A tryptophan on a helix, with glutamates among its neighbours at the site, marks the surface where a nanobody meets its target, an archaeal core-binding (CB) domain-containing protein.

Target sequence: MVSIIDKFLLELKINGTAEKTLTDYSRFLKNINKFKSLEKWDKTDVNRYIMEMHNERSTGTVEICKVRLKRFFTWAGKSELISHLNT

Starting nanobody: QVQLVETGGGLVQPGGSLRLSCTASGFTIGTYATRWVRQAPGKGLEWLSGIAMNSDFTTYADSVKGRFTISRDNAKNTLYLQMNSLQPDDTAVYFCAADLLLLDRGGRIVEIKEYWGQGTQVTVSS

Folding the sequences together gives this model.
């Protein structure tokens, strides 16, 4: 049984993504998946997460989170959830 | 050149079914991230369902889960949306869209190529 996160990481690995980047994505995605399954996220969930990150983290950290979300959801066929994010 | 063409829209009674097709040319549809999106009158775009890039992994919006089924036929290079138990709220223009993610060697996004079909009207009315 292969999770959505594992499928995404495999795609990144096949495309030559560096091991550090794979580790960063794995840590990031597993952490946010604990709050609500990524398969069930909608645009409201994305917006809520980004607003929380703005309140708790530096601008640079928030931008990294946005890039990671854009890559993951674009791969998943869900780019409408993140099309409004500026990166 | 990627081109997407939707067909199969039309008028259907409440409770009815309809199958939308999205035929791709210029690429193999399974290698792109693909999705169905709709726009009801006076409203914004609503994502419905998608199939992940280079994968069979499918996801659905809660509003259509259990009623709509996304599928793909690689031999016909076509994406489908089977819509059952249609209600007036499902009235919209339905679009298929495809994304290709272009990356550099460090995994940074260089470009996202996004392609859209022209849309097909679905009207659910008694």
């Amino acid at each position: 049984m292969v999770s959505i996160i594992d499928k995404f990481l495999l795609e990144l690995k096949i495309n030559g993504t560096a091991e550090k980047t794979l580790t960063d994505y794995s840590r990031f995605l597993k952490n946010i998946n604990k709050f609500k399954s990524l398969e069930k996220w909608d645009k409201t969930d994305v917006n809520r997460y980004i607003m929380e990150m703005h309140n708790e983290r530096s601008t640079g950290t928030v931008e990294i989170c946005k890039v990671r979300l854009k890559r993951f959801f674009t791969w998943a066929g869900k780019s409408e959830l993140i099309s409004h994010l500026n990166t | 050149q990627v081109q997407l063409v939707e067909t199969g829209g039309g008028l259907v009674q409440p409770g009815g079914s309809l199958r939308l097709s999205c035929t791709a040319s210029g690429f193999t549809i399974g290698t792109y991230a693909t999705r169905w999106v709709r726009q009801a009158p006076g409203k914004g775009l609503e994502w419905l369902s998608g199939i992940a890039m280079n994968s069979d992994f499918t996801t659905y919006a809660d509003s259509v889960k259990g009623r709509f089924t996304i599928s793909r036929d690689n031999a016909k290079n076509t994406l489908y949306l089977q819509m059952n138990s249609l209600q007036p709220d499902d009235t919209a223009v339905y679009f298929c869209a495809a994304d290709l993610l272009l990356l550099d060697r460090g995994g940074r996004i260089v470009e996202i190529k996004e392609y859209w079909g022209q849309g097909t009207q679905v009207t659910v009315s008694s």

All structures and binding effects here are model predictions, so experiments might disagree. Numbering is sequential along each chain, not by an antibody scheme. Each step makes one or two swaps in the running best, initially the starting nanobody.

Problem 1. G50, in the binder's CDR2 loop, only grazes the target's A76 and G77. What does G50E do?

Solution. The variant is expected to be a much weaker binder, and it has no reliable placement on the target. Glycine has no side chain, so glutamate probably crowds the target's loop.

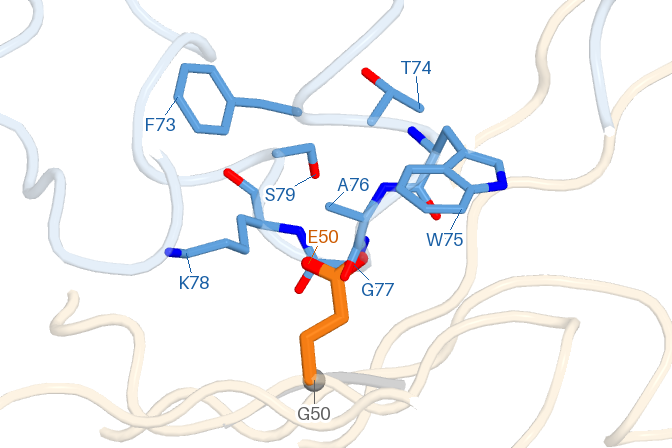
G50E laid onto the earlier pose, with the old residue gray, the new one orange and target residues F73 to S79 blue. The close-ups each come from a single predicted structure, whose polar contacts are dashed; some don't hold up in repeat predictions, and the text doesn't count them.

Problem 2. R35, in CDR1, lies against the target's G77 and E80, hydrogen-bonds to S79 and forms a salt bridge with E80. How does R35Y fare?

Solution. A far weaker binder is expected, with no dependable pose. Tyrosine can donate a hydrogen bond, but it lacks the positive charge that likely suits the target's E80.

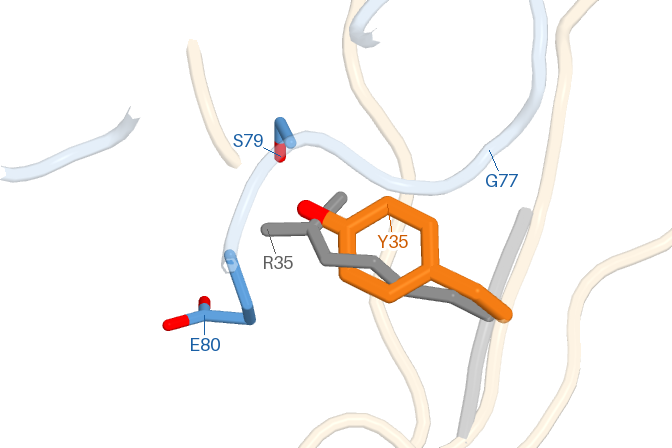
R35Y laid onto the earlier pose, beside target G77, S79 and E80.

Problem 3. G50W puts an aromatic ring where the binder's glycine brushes target A76 and G77. What follows?

Solution. This design is expected to be a much weaker binder, and its position is uncertain. Since charged and aromatic replacements both do badly, lack of room is the simplest inference.

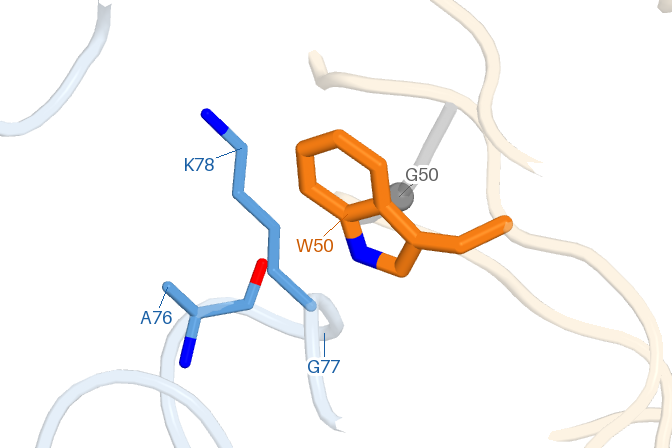
G50W near target A76, G77 and K78.

Problem 4. The binder's A52, in CDR2, rests on target W75 and A76, while the backbone of its G107, in CDR3, hydrogen-bonds to target R71. What comes of A52Y with G107W?

Solution. Together they are expected to make a far weaker binder, with no settled pose. Either large ring might obstruct a close approach, and this step cannot separate them.

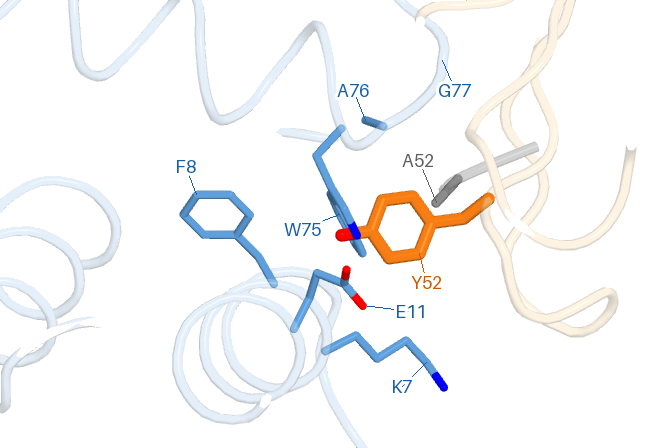
A52Y laid onto the earlier pose, with target residues including E11, W75 and A76.

Problem 5. L103 and I109, both in CDR3, lean on the target's R71. What happens with L103F and I109Y?

Solution. The result is expected to be a stronger binder, and both swaps enter the running best. F103 lies on target L12 and N15, Y109 stays against target R71, and the binder's G107 moves its backbone hydrogen bond from target R71 to T17. The phenyl ring plausibly covers a patch that leucine misses, though neither swap is tested alone.

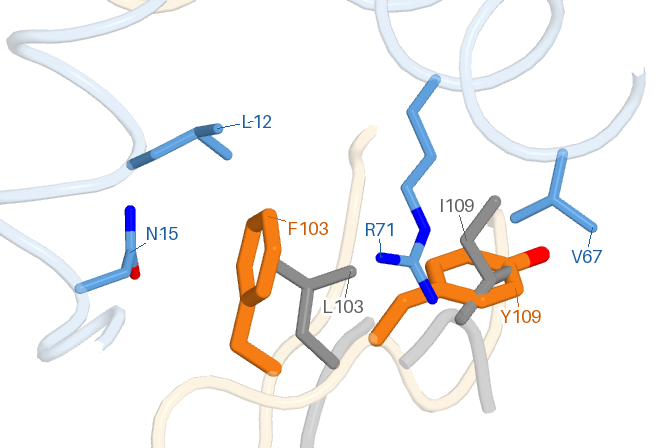
L103F and I109Y with target L12, N15, V67 and R71.

Problem 6. The binder's R35 pairs with target E80, and its D99, in CDR3, touches target T74 and hydrogen-bonds to S79. What do R35H and D99L do?

Solution. The pair is expected to give a much weaker binder, which cannot be placed reliably. Histidine is short and mostly neutral, and leucine's side chain cannot hydrogen-bond, so either swap may remove a polar anchor.

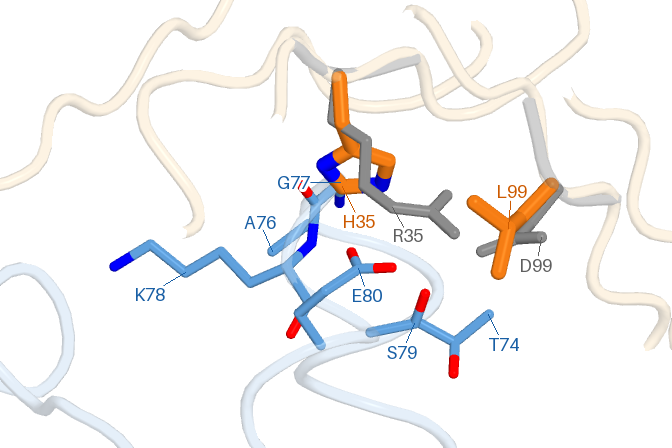
R35H and D99L laid onto the earlier pose, near target T74, S79 and E80.

Problem 7. A33, in CDR1, contacts target W75, and the binder's F103 covers target L12 and N15. How does A33S with F103L turn out?

Solution. A much weaker binder is expected, and no clear pose emerges. Serine's hydroxyl may suit the tryptophan poorly, and leucine may give up the ring's packing. Their shares are unknown.

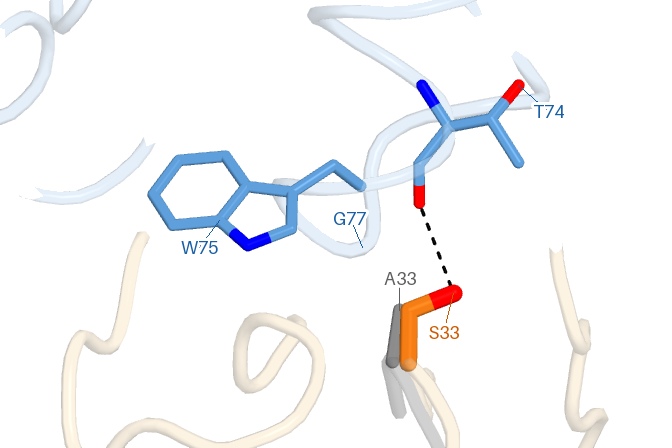
A33S beside target T74, W75 and G77.

Problem 8. R35T puts a small, branched side chain in place of the binder's partner for target E80. What is the effect?

Solution. This swap alone is expected to yield a far weaker binder, without a trustworthy pose. Threonine is polar, but presumably lacks the reach and charge needed here.

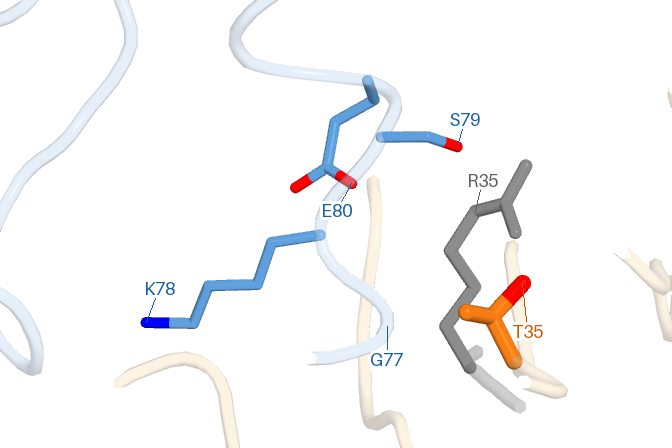
R35T with target G77, K78, S79 and E80.

Problem 9. The binder's R35 bridges to target E80, and its N54, in CDR2, touches and hydrogen-bonds to target E11. What about R35D with N54R?

Solution. The variant is expected to be a much weaker binder, and its placement is unresolved. Aspartate likely repels the target's E80. The separate effect of N54R cannot be read.

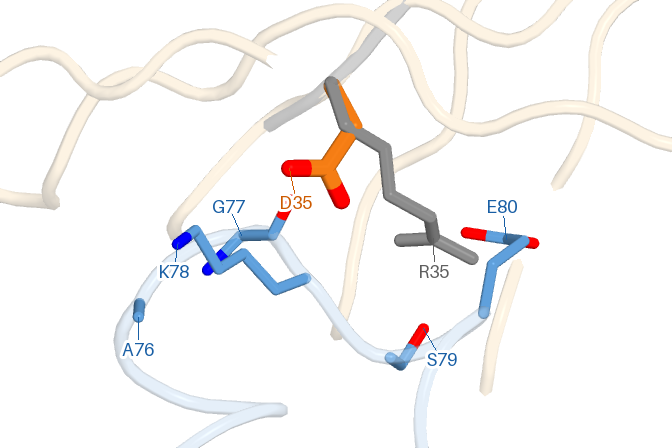
R35D laid onto the earlier pose, beside target A76 to E80.

Problem 10. R35S leaves a small hydroxyl where the binder's arginine meets target G77 and E80. How does it compare?

Solution. Again a far weaker binder is expected, with no firm pose. Large and small neutral replacements fare alike, which points to the lost salt bridge more than to crowding.

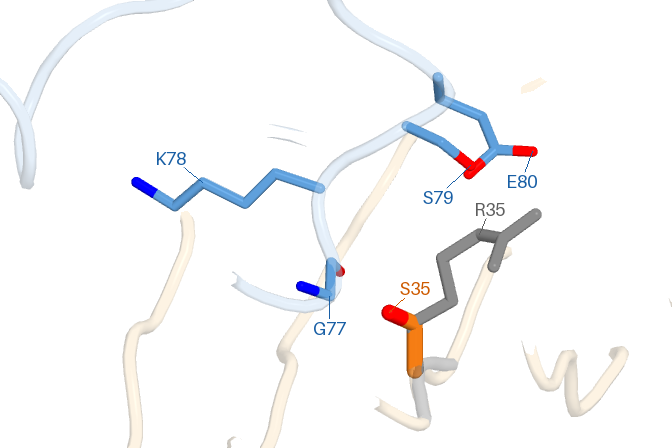
R35S laid onto the earlier pose, near target G77 to E80.

Problem 11. The binder's A52 sets its methyl group against target W75 and A76. What does A52L bring?

Solution. It is expected to make a much weaker binder, with no convincing placement. Leucine keeps the nonpolar character, so size is the likely trouble, as it may be with tyrosine in step 4.

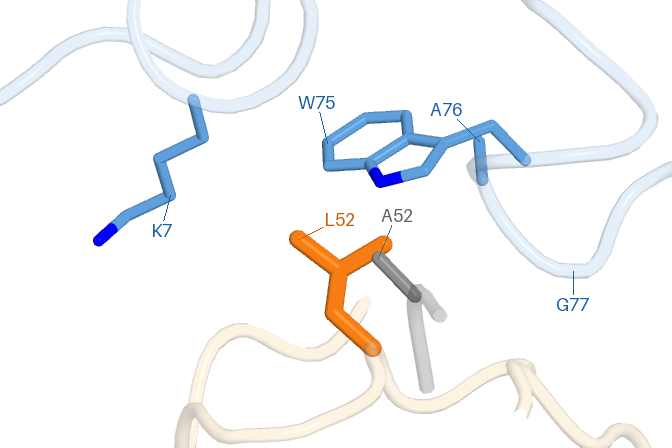
A52L laid onto the earlier pose, with target K7, W75, A76 and G77.

Problem 12. M53, in CDR2, touches target E11 and W75, and its backbone hydrogen-bonds to the latter. The binder's Y109 rests on target R71. What results from M53Q and Y109I?

Solution. A stronger binder is expected, and both swaps are carried forward. Q53 keeps the contacts with target W75 and adds a hydrogen bond to E11. The restored I109 lies against target R71 and hydrogen-bonds to it through the backbone. An amide plausibly suits a neighbouring carboxylate better than methionine does, but either swap could supply the gain.

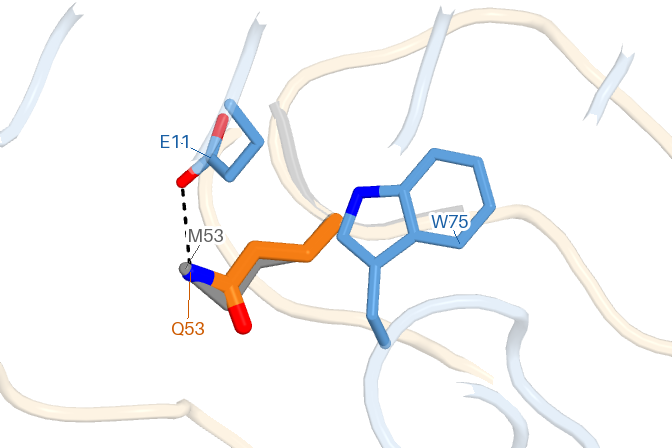
M53Q with target E11 and W75.

Problem 13. The binder's N54 hydrogen-bonds to target E11, and its F103 sits on target L12 and N15. Where do N54S and F103V lead?

Solution. This design is expected to be a far weaker binder. S54 hardly reaches target E11, and V103 contacts target R71 instead. The binder's Q53 and G107 lose their hydrogen bonds to target E11 and T17, its L101 trades target W75 for R71, and its R105 gains a backbone bond to target A18. The shorter side chains seem to let both loops shift.

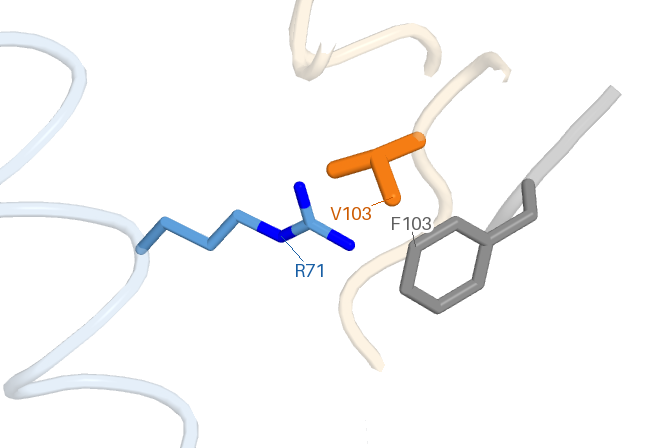
F103V beside target R71, with the old binder laid onto the new pose.

Problem 14. G106, in CDR3, skims target G16 and T17, while the binder's N54 bonds to target E11. What do N54G and G106D change?

Solution. They are expected to produce a much weaker binder. G54 has only faint contact with target E11, as does D106 with target T21. Losing the amide's hydrogen bond may be responsible, as may losing a flexible glycine in CDR3.

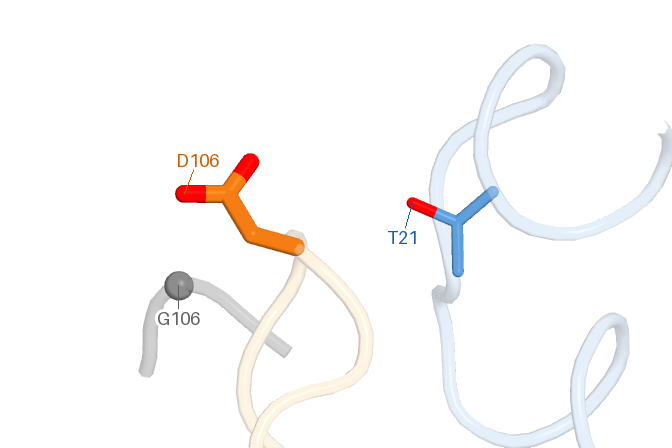
G106D near target T21, with the old binder laid onto the new pose.

Problem 15. E114, in CDR3, lies close to another glutamate, the target's E80. How does E114H fare?

Solution. The variant is expected to be a stronger binder and becomes the running best. H114 makes no lasting target contact, and the binder's I112 leaves target T74. The gain probably comes from relieving repulsion between negative charges.

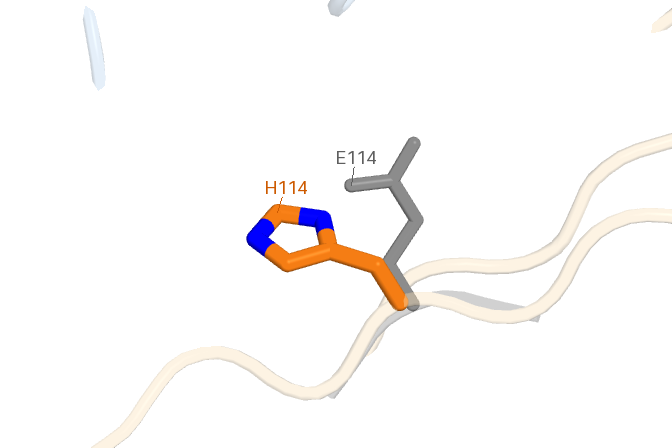
E114H, with no target residue close enough to be drawn.

Problem 16. The binder's N54 bonds to target E11, and its F103 now touches target E11, L12 and N15. What happens with N54Q and F103N?

Solution. A far weaker binder is expected. Q54 touches target E11 without a hydrogen bond, while N103 bonds to target R71. The CDR3 backbone gains bonds to target A18 and T21 but loses those to T17 and R71, and the binder's L101 leaves target W75. The new polar contacts apparently cannot replace what the two swaps remove.

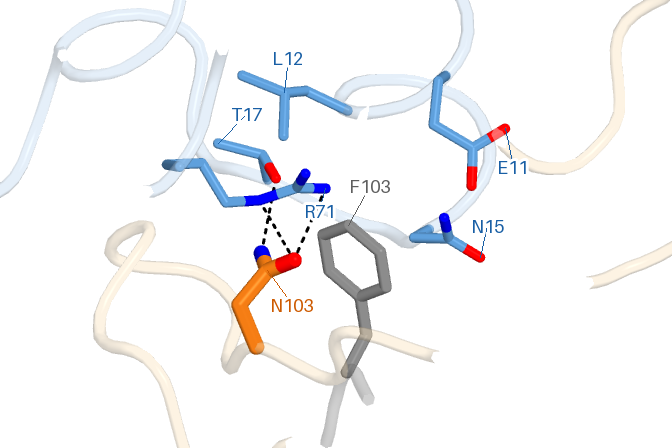
F103N with target E11, L12, N15, T17 and R71.

The overall best comes from step 15. It carries M53Q, L103F and E114H, has a confidently predicted interface, and is expected to be a much stronger binder than the start.

Final nanobody: QVQLVETGGGLVQPGGSLRLSCTASGFTIGTYATRWVRQAPGKGLEWLSGIAQNSDFTTYADSVKGRFTISRDNAKNTLYLQMNSLQPDDTAVYFCAADLLLFDRGGRIVEIKHYWGQGTQVTVSS

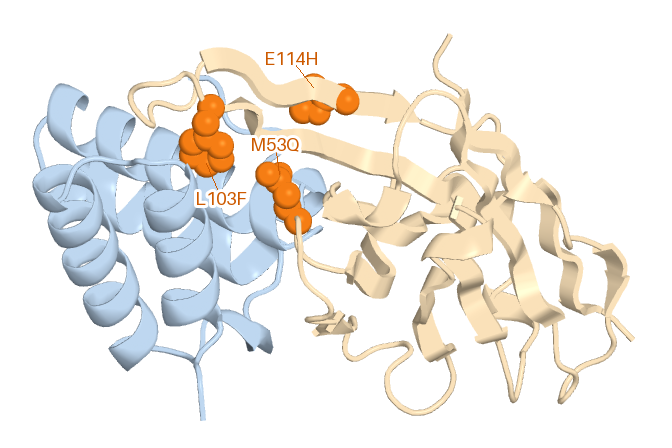
The final complex, with the target pale blue, the binder pale orange and side chains that differ from the start as orange spheres.

For this target, the predictions favor a long, positive side chain at binder position 35 to pair with target E80, and no negative charge nearby at position 114. The binder's framework residues V37, W47 and W116 surround that same glutamate. Against target W75 to G77, small residues are favored: glycine at binder position 50, alanine at 52 and, less certainly, alanine at 33.

On the evidence of paired swaps, the predictions also favor the binder's Q53 and N54 amides for bonding to target E11, its F103 ring over target L12 and N15, and its D99 beside target S79. They argue against adding bulk at binder positions 50 and 52, replacing R35, or trading the ring at 103 for a smaller or polar side chain.